Scientist: The target is YqjI, a transcriptional regulator from Eubacteriales, possibly just one domain of it, and the binder is an antibody Fv with heavy (HC) and light (LC) variable domains.

Target sequence: MANRNLYRIEMLILKVLEEDDCYGYQLTQTIKEKTGGQIVLKEGTLYPVLYRLLDQGFITDRKELVGRRQTRVYYHLEPAGKEHLDKLIEDYYGLVDAIQCILGSR

Starting design: VH: QVQLVQSGAEVKKPGSSVKVSCKASGGTISEYGISWVRQAPGQGLEWMGGIFPIFDSTNYAQKFQGRVTITADESTSTAYMELSSLRSEDTAVYYCARQDAELGVPTGFDIWGQGTMVTVSS VL: DIQMTQSPSTLSASVGDRVTITCRASQSILSMVAWYQQKPGKAPKLLIYKASSLQSGVPSRFSGSGSGTEFTLTISSLQPDDFATYYCQQYFSYPYTFGGGTKVEIK

Backbone model:
């Protein structure tokens, strides 16, 4: 998968988790809804990013029984993840501002 | 427990197509990935492609792109793999296999079908 | 495509031996690796996922380790039921790929 977006996918994931713990498909749905369908994360992109965030200690997971004997894993933003999120946001707007220097005012 | 039950063995001529079914017994396929993996006699395992219905995602190995079609019917909990333009080197056992993501991290293939032997000969 | 290089291709061992099988990925795959056991005429059986997580129902003599590019499957004390072919597999990115297999044979 060749992703050349101006934004880091983990920024979107961490931002959603800042508001509520979510399971994987819920993250995809939330991002899709909030972006009006512009950004849809599929499993092949979503889960490697979640693996990395877990490994880095930026999020944790927990198993929950949902309904009758169905288990889902919810992700939770940790304090280190919040710090990382804040830096990702800063970097994103810094890039936008830099590019705007060429493109000019709208 | 969930079992994956595949359609029976097939003997095919070169140039024809085969469609193998994979039914999830005792469960559903909508929240899982279903992949197709083949194994030629005496050879290793080869991933052909897979489908993740809840994500509306279908992916194929480049080697099979254009010859393989993988679909799922959520109402019958059945996945299908169709391979066209068959050649003798397509003789293999074809497995369907489930990938669970509900445990919060995609696993490998935790449930496998029994396999479907497809023999391609004149 | 991510290559999974598995070694050795064949391994002769006796009951009770400690058996180690290795798998190298051509790029980092984090911990997104699984190990399978396959006996003749049977479908593969998942042993280990996430590099080191033991699948339910698998004996504790099986263990996995590694991250990034190098991974190991270990059988601490080989039993008669363990003579089989073993495969590693990455599920980090499409296309998913398997190692070439390691046949564990009786010495």
């Amino acid at each position: 998968m060749a992703n050349r977006n101006l934004y880091r996918i983990e920024m979107l994931i961490l931002k959603v988790l800042e508001e509520d713990d979510c399971y994987g498909y819920q993250l995809t749905q939330t991002i899709k809804e909030k972006t009006g369908g512009q950004i849809v994360l599929k499993e092949g992109t979503l889960y490697p990013v979640l693996y990395r965030l877990l490994d880095q200690g930026f999020i944790t997971d927990r198993k929950e029984l949902v309904g009758r004997r169905q288990t889902r894993v919810y992700y939770h933003l940790e304090p280190a993840g919040k710090e990382h999120l804040d830096k990702l946001i800063e970097d994103y707007y810094g890039l936008v501002d830099a590019i705007q220097c060429i493109l000019g005012s709208r | 427990q969930v079992q994956l039950v595949q359609s029976g063995a097939e003997v095919k001529k070169p140039g024809s197509s085969v469609k193998v079914s994979c039914k999830a017994s005792g469960g559903t396929i909508s929240e899982y990935g279903i992949s197709w993996v083949r194994q030629a006699p005496g050879q290793g395992l080869e991933w052909m492609g897979g489908i993740f219905p809840i994500f509306d995602s279908t992916n194929y190995a480049q080697k099979f792109q254009g010859r393989v079609t993988i679909t799922a019917d959520e109402s019958t909990s059945t996945a299908y793999m169709e391979l066209s333009s068959l050649r003798s080197e397509d003789t293999a056992v074809y497995y369907c296999a489930r990938q669970d993501a509900e445990l919060g991290v995609p696993t490998g293939f935790d449930i496998w079908g029994q396999g479907t032997m497809v023999t391609v000969s004149s | 495509d991510i290559q999974m290089t598995q070694s050795p291709s064949t391994l002769s061992a006796s009951v009770g031996d400690r058996v180690t099988i290795t798998c190298r990925a051509s790029q980092s795959i984090l911990s997104m690796v699984a190990w399978y056991q396959q006996k003749p005429g049977k479908a593969p059986k998942l042993l280990i996922y996430k590099a080191s997580s033991l699948q339910s129902g698998v004996p504790s003599r099986f263990s996995g380790s590694g991250s990034g590019t190098e991974f190991t499957l270990t059988i601490s004390s080989l039993q008669p039921d363990d003579f089989a072919t073993y495969y590693c597999q990455q599920y980090f990115s499409y296309p998913y790929t398997f190692g070439g297999g390691t046949k564990v044979e009786i010495k």

What does the site look like?

Colleague: Numbering runs sequentially along each chain, with no antibody scheme. The target's helices present Tyr25, Glu43, Tyr47, Pro48 and Tyr51, with Lys42 in an adjoining loop, while its strands supply Asp61 and Gln70 through Val73. The structures and binding outcomes are all computational predictions, with no experimental measurements behind them.

Scientist: What does LC Tyr94Arg, in CDR-L3, do to the starting design?

Colleague: The modelled interface deteriorates. The tyrosine lies against the target's Glu43 and hydrogen-bonds to it. Arginine might seem a natural partner for glutamate, but this candidate has no reliable placement on the target, so a complementary charge appears insufficient.

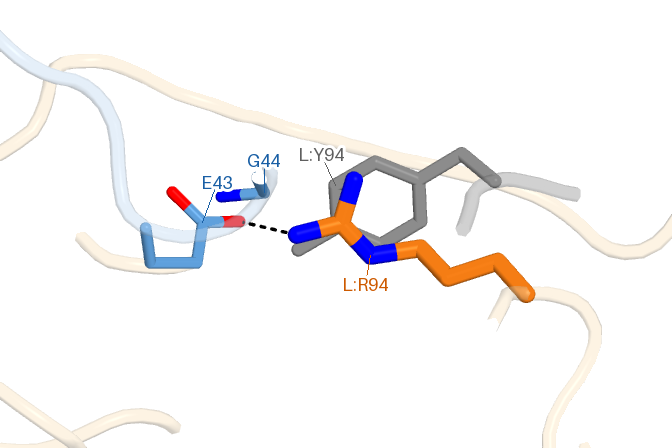
LC Tyr94Arg beside target Glu43 and Gly44, with the old side chain gray, the new one orange and target residues blue. Here and below, any dashes link polar atoms that lie close in one sampled model; some don't hold up in repeat predictions, and the text doesn't count them.

Scientist: What about HC Phe55Ile, HC Pro106Leu and LC Tyr91Phe together?

Colleague: A large predicted loss. HC Phe55, in CDR-H2, nestles among the target's Tyr25, Lys42, Glu43, Leu46 and Tyr47. HC Pro106 rests on Tyr47, and LC Tyr91 hydrogen-bonds to Tyr51. With all three replaced, the pose is uncertain, and the blame cannot be apportioned.

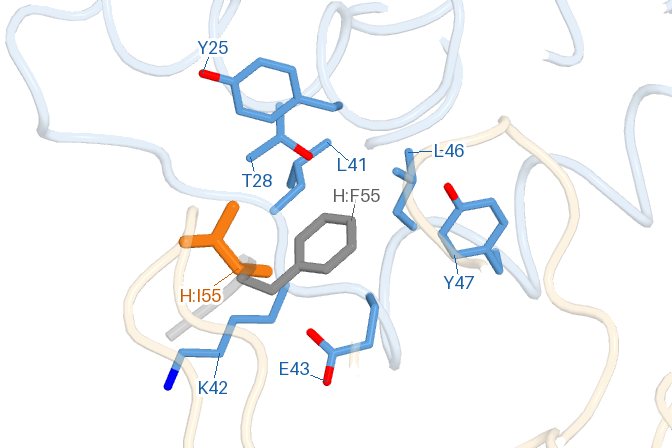
HC Phe55Ile with target Tyr25, Thr28, Lys42, Glu43, Leu46 and Tyr47.

Scientist: And LC Tyr94Phe?

Colleague: That is predicted to be strongly deleterious, again without a dependable pose. Phenylalanine keeps the ring but lacks the hydroxyl that can bond to the target's Glu43. Taken with the arginine result, this suggests the position needs ring and hydroxyl together.

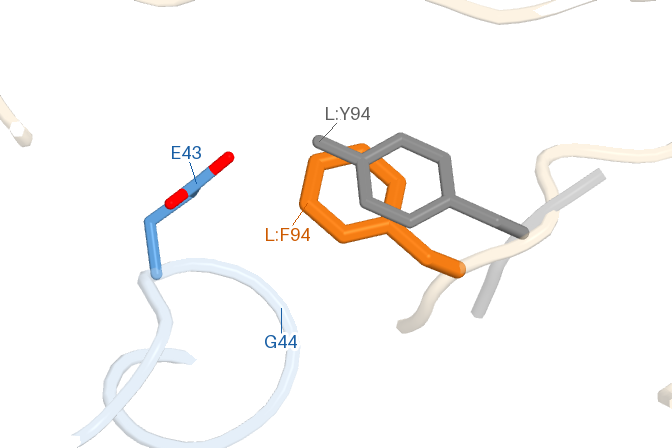
LC Tyr94Phe beside target Glu43 and Gly44.

Scientist: How does HC Phe55Leu fare alone?

Colleague: The modelled interface deteriorates sharply, and the binding arrangement becomes unclear. Leucine is still hydrophobic, but it probably cannot fill the space between the target's Tyr25, Leu46 and Tyr47 as a broad, flat ring does.

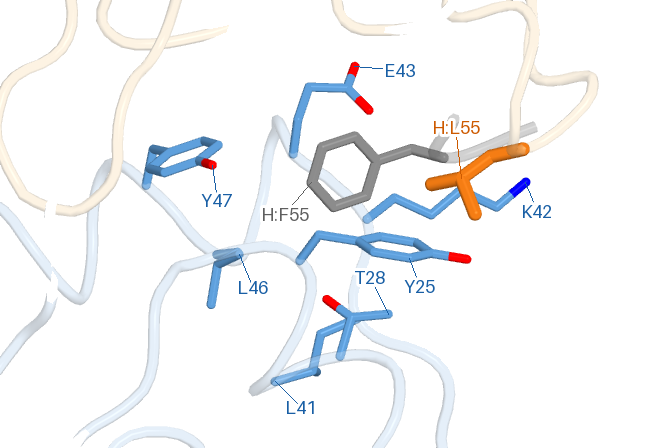
HC Phe55Leu, overlaid on the earlier design's pose, near target Tyr25, Lys42, Glu43, Leu46 and Tyr47.

Scientist: What happens with LC Tyr96Phe, also in CDR-L3?

Colleague: The modelled interface improves, and this becomes the working design. Neither residue makes consistent contact with the target, and a hydrogen bond from the HC Gly104 backbone to target Tyr75 disappears. The contacts don't explain the gain; removing the hydroxyl may act indirectly on the neighboring loops.

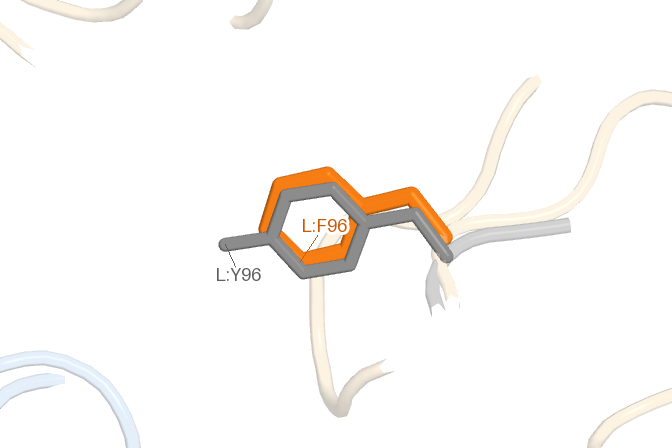
LC Tyr96Phe, with no target residue close enough to be drawn.

Scientist: From there, what does HC Ile54Gly do in CDR-H2?

Colleague: It brings a predicted loss. Isoleucine leans on the target's Tyr25, which glycine hardly reaches, and LC Leu30 also loses contact with target Arg52. Giving up that hydrophobic cover and loosening the loop could both contribute.

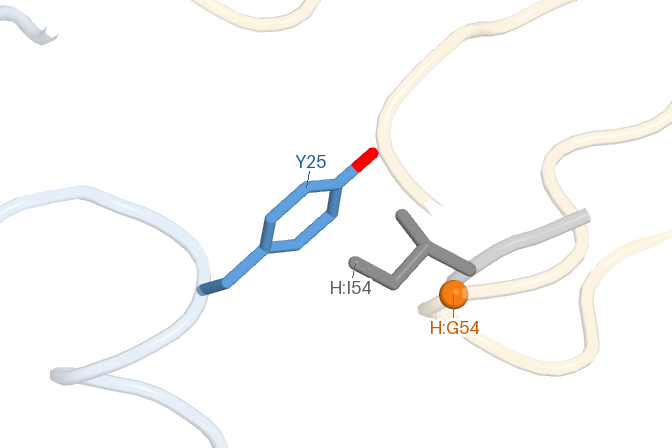
HC Ile54Gly beside target Tyr25.

Scientist: And LC Met32Trp, in CDR-L1?

Colleague: It is predicted to be neutral, so the methionine stays. Methionine touches the target's Pro48 and Tyr51, tryptophan only Tyr51. Elsewhere, LC Lys50 leaves Tyr51 and LC Phe92 leaves Pro48, while HC Ser57, HC Asn59 and LC Leu30 pick up target Lys42, Glu43 and Asp55, respectively. The exchanges seem to cancel.

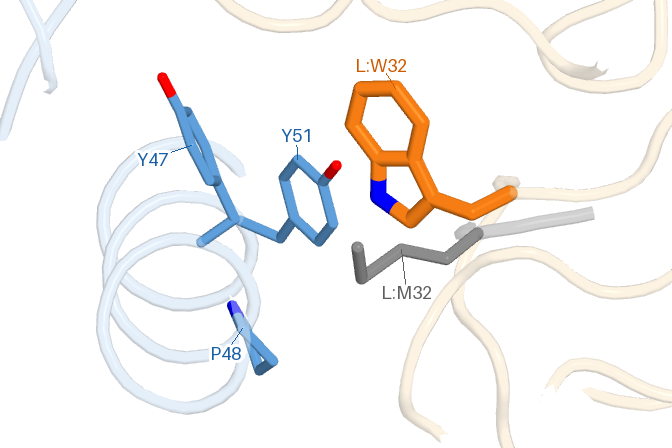
LC Met32Trp with target Tyr47, Pro48 and Tyr51.

Scientist: What comes of HC Asn59Val, in CDR-H2?

Colleague: A large predicted loss. Both residues only graze the target's Glu43, and contacts shift elsewhere, with LC Met32 leaving Pro48 and LC Phe92 replacing LC Lys50 at Tyr51. That hardly accounts for the size of the drop, though valine may be a poor neighbor for a carboxylate, having no hydrogen bond to offer.

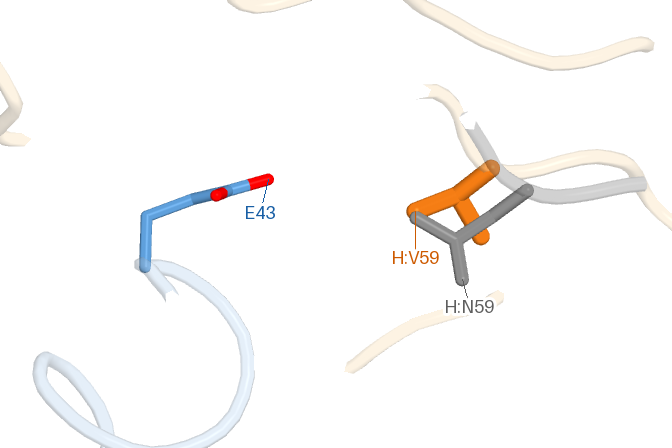
HC Asn59Val beside target Glu43.

Scientist: Suppose CDR-H3 takes HC Ala101Pro, Leu103Thr and Val105Pro together?

Colleague: The combination is predicted to be beneficial, and all three enter the working design. Pro101 brushes the target's Tyr47 and Val73, where alanine has no lasting contact in the preceding design. Position 103 gives up packing with Tyr23 and Tyr25 for a light touch on Lys63 and Val73. Position 105 moves from Tyr51, Val73 and Tyr75 to Tyr47 and Tyr51, and LC Lys50 gains a salt bridge to target Asp61. The prolines may stiffen the loop in a useful shape, but no mutation can be credited alone.

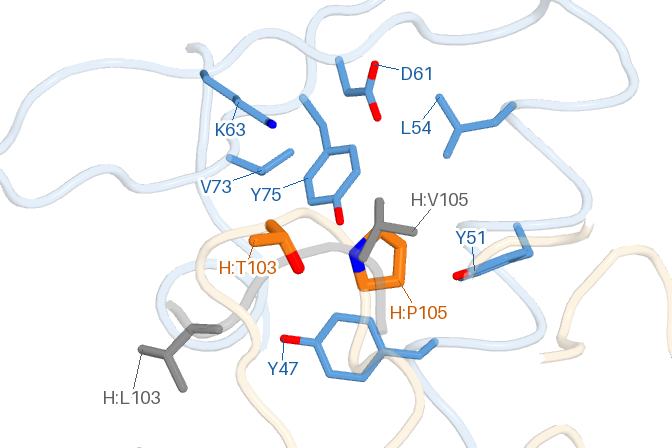
HC Val105Pro and Leu103Thr with target Tyr47, Tyr51, Asp61, Lys63, Val73 and Tyr75.

Scientist: What about HC Glu31Gln, in CDR-H1, with HC Pro105Met and LC Met32Trp?

Colleague: The modelled interface deteriorates. HC position 31 trades a salt bridge with the target's Arg72 for a hydrogen bond to Gln70, and Met105 loses the proline's hold on Tyr47 and Tyr51. LC Trp32 adds contact with Tyr47, but the LC Lys50 bridge to Asp61 goes, as does LC Phe92's contact with Pro48. The tryptophan is neutral in the earlier background, which points tentatively to the HC mutations.

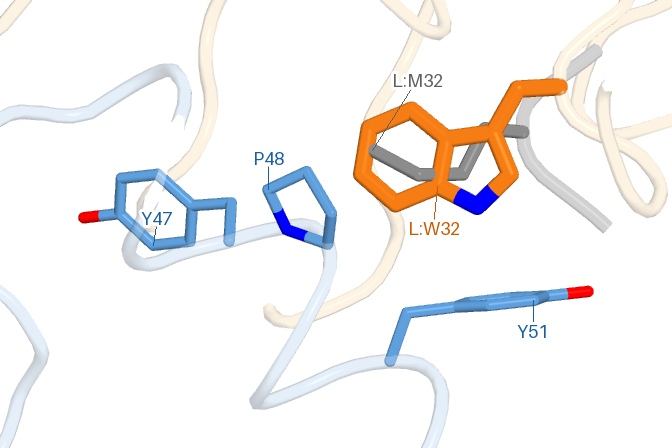
LC Met32Trp with target Tyr47, Pro48 and Tyr51.

Scientist: How does HC Pro53Leu, in CDR-H2, compare?

Colleague: It is predicted to be neutral and is not retained. Neither side chain engages the target consistently, which may explain the tolerance. A new hydrogen bond from the HC Gly104 backbone to target Tyr47 brings no evident advantage.

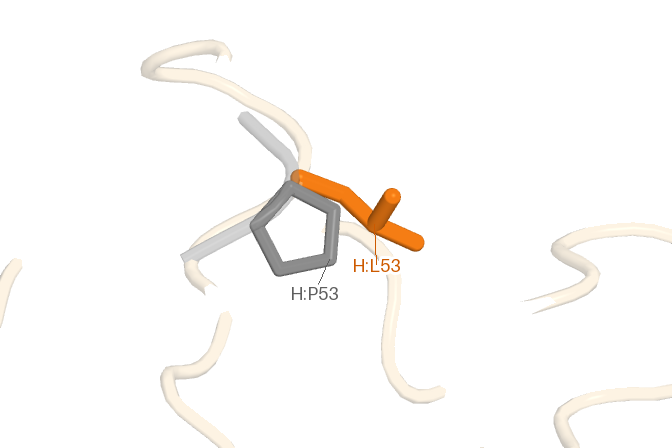
HC Pro53Leu, with no target residue near enough to be shown.

Scientist: And HC Phe55Asn?

Colleague: That is predicted to be strongly deleterious. The phenylalanine now reaches the target's Thr28 as well as its earlier partners, whereas the small, polar asparagine leaves the complex without a trustworthy pose. Since leucine also fares badly, the aromatic ring's size and shape probably matter beyond simple hydrophobicity.

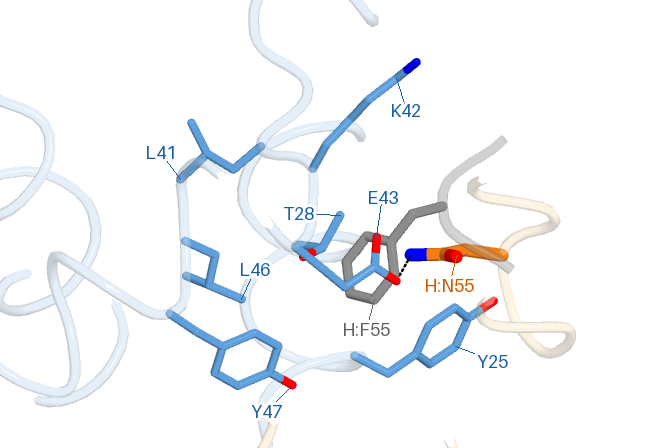
HC Phe55Asn with target Tyr25, Thr28, Lys42, Glu43, Leu46 and Tyr47.

Scientist: What does HC Gln99Phe do, at the base of CDR-H3?

Colleague: It gives a predicted gain and joins the working design. Glutamine has no persistent target contact, and phenylalanine only skims Tyr51. Elsewhere, HC Ser57 gains contact with target Lys42, HC Asn59 hydrogen-bonds to Glu43, and HC Glu102 meets Gly24. HC Pro106, LC Met32 and LC Lys50 lose contact with Tyr47, Pro48 and Tyr51, respectively. The ring may help mainly by changing how the loops sit.

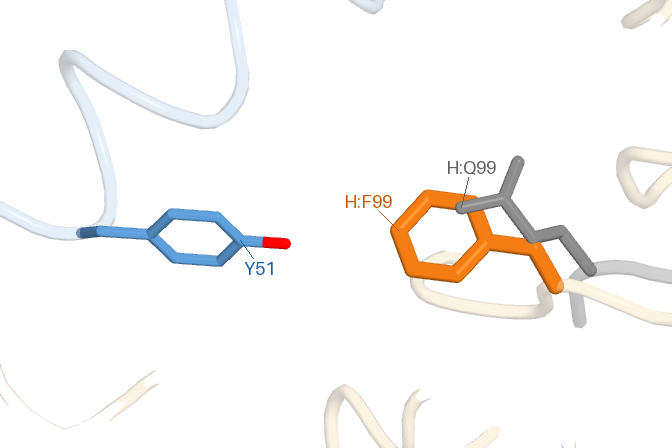
HC Gln99Phe beside target Tyr51.

Scientist: How do HC Ser57Lys, Pro101Phe and Pro105Ile fare as a set?

Colleague: The modelled interface deteriorates markedly. Ser57, in CDR-H2, touches the target's Lys42 and hydrogen-bonds to Glu43; lysine scarcely reaches Glu43, and the HC Asp56 backbone loses its bond to Lys42. Phe101 keeps Tyr47 and adds Glu43, while Ile105 makes only glancing contact with Asp61 and Val73. Disruption around Lys42 is a plausible cause, but so is removing both prolines.

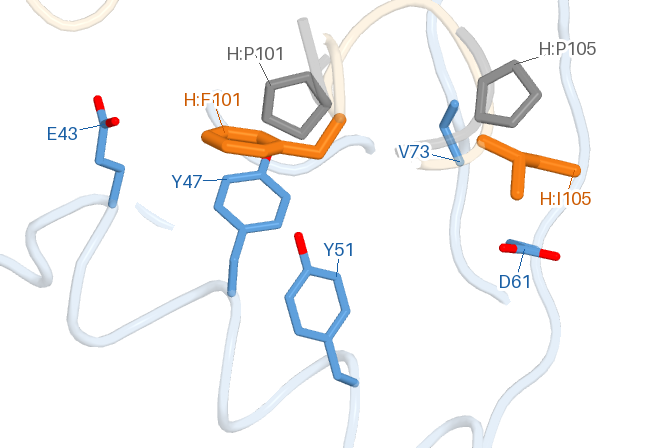
HC Pro101Phe and Pro105Ile with target Glu43, Tyr47, Tyr51, Asp61 and Val73.

Scientist: And HC Glu102Tyr, Thr103Phe and Pro106Ser, all in CDR-H3?

Colleague: A predicted loss. Glu102 fits against the target's Gly24, Tyr25 and Tyr47, hydrogen-bonds to Tyr47 and the Tyr25 backbone, and pairs backbone to backbone with Val73. Tyrosine exchanges all that for packing with Tyr23 and Arg72. Phe103 rests on Thr71 without the former backbone hydrogen bond, and Ser106 lets go of Tyr51. New HC Pro105 contacts with Tyr47 and Tyr51 apparently don't compensate, though the three effects can't be separated.

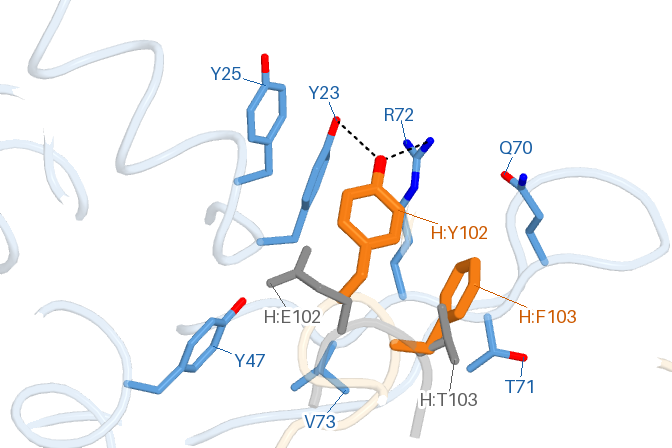
HC Glu102Tyr and Thr103Phe with target Tyr23, Tyr25, Tyr47, Thr71, Arg72 and Val73.

Scientist: What about HC Ser57Phe by itself?

Colleague: The predicted loss is large. The ring lies against the target's Lys42, Glu43 and Gly44, but serine's hydrogen bond to Glu43 is gone. HC Phe55 shifts toward Gly24 and away from Thr28 and Lys42, and the HC Asp56 backbone bond to Lys42 breaks. As with the lysine candidate, a bigger side chain seems to disturb CDR-H2.

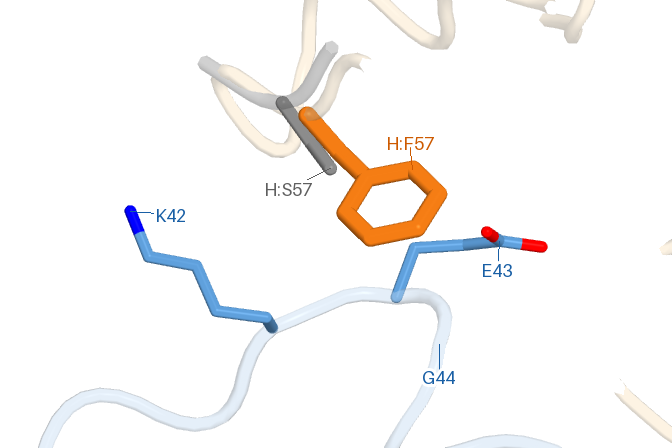
HC Ser57Phe with target Lys42, Glu43 and Gly44.

Scientist: What does HC Glu102Trp give?

Colleague: It is predicted to be deleterious. Tryptophan keeps the hydrogen bonds to the target's Tyr47 and Val73 and lies against Tyr23, Tyr25 and Arg72. However, it loses the bond to the Tyr25 backbone and the close fit with Gly24 and Tyr47, as tyrosine does. A carboxylate probably suits this exposed backbone at a helix start better than a ring.

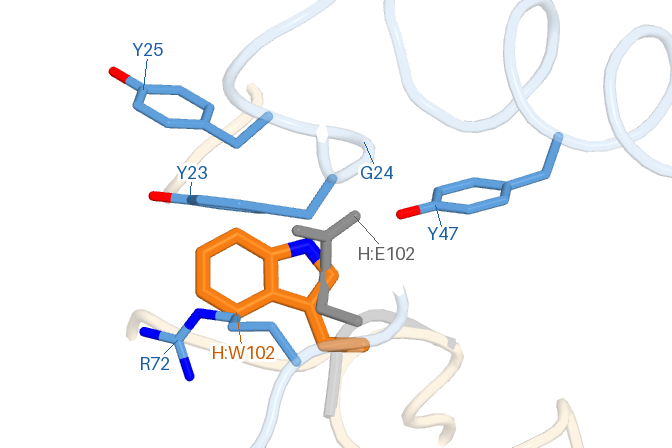
HC Glu102Trp with target Tyr23, Gly24, Tyr25, Tyr47 and Arg72.

Scientist: And HC Pro101Met?

Colleague: The modelled interface is essentially unchanged, so proline stays. Both side chains rest on the target's Tyr47, suggesting that nonpolar contact is enough here and proline's rigidity is not essential.

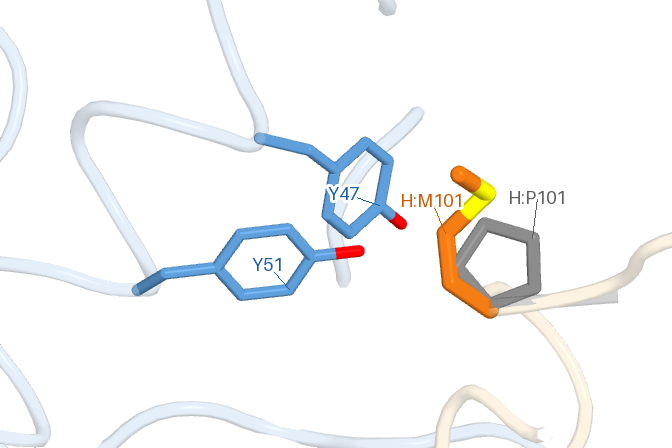
HC Pro101Met with target Tyr47 and Tyr51.

Scientist: Which design comes out best overall?

Colleague: The one carrying LC Tyr96Phe with HC Gln99Phe, Ala101Pro, Leu103Thr and Val105Pro. It shows a large predicted gain over the start, and its interface is modelled with confidence.

Final design: VH: QVQLVQSGAEVKKPGSSVKVSCKASGGTISEYGISWVRQAPGQGLEWMGGIFPIFDSTNYAQKFQGRVTITADESTSTAYMELSSLRSEDTAVYYCARFDPETGPPTGFDIWGQGTMVTVSS VL: DIQMTQSPSTLSASVGDRVTITCRASQSILSMVAWYQQKPGKAPKLLIYKASSLQSGVPSRFSGSGSGTEFTLTISSLQPDDFATYYCQQYFSYPFTFGGGTKVEIK

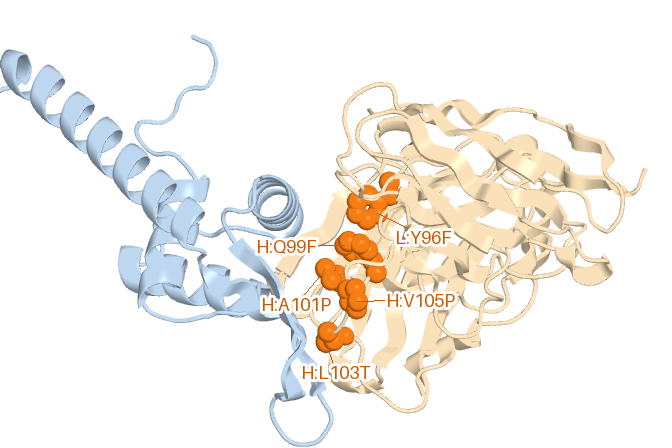
The whole final complex, with the target pale blue, the binder pale orange and side chains that differ from the start as orange spheres.

Scientist: So what does this target want from a binder?

Colleague: The predictions favor an aromatic ring at HC Phe55, set among the target's Tyr25, Leu46 and Tyr47, with hydrophobic HC Ile54 covering Tyr25. Around target Glu43 they favor neutral hydrogen-bond donors: LC Tyr94, a small HC Ser57 and HC Asn59. HC Glu102 ties Tyr25 and Tyr47 to the strand at Val73, and HC Glu31 supplies an opposite charge for Arg72, although its contribution is never isolated.

The target's Tyr47, Pro48 and Tyr51 take nonpolar partners, namely HC Pro101, HC Pro106, LC Met32 and LC Phe92, with some latitude at HC 101 and LC 32. Phenylalanines at HC 99 and LC 96 are favored despite little or no direct contact, probably as support for the loops.

The predictions argue against losing the ring at HC 55, replacing tyrosine at LC 94, stripping the side chain from HC 54, putting valine at HC 59, or placing bulky rings at HC 57 and HC 102, where added packing comes at the expense of hydrogen bonds.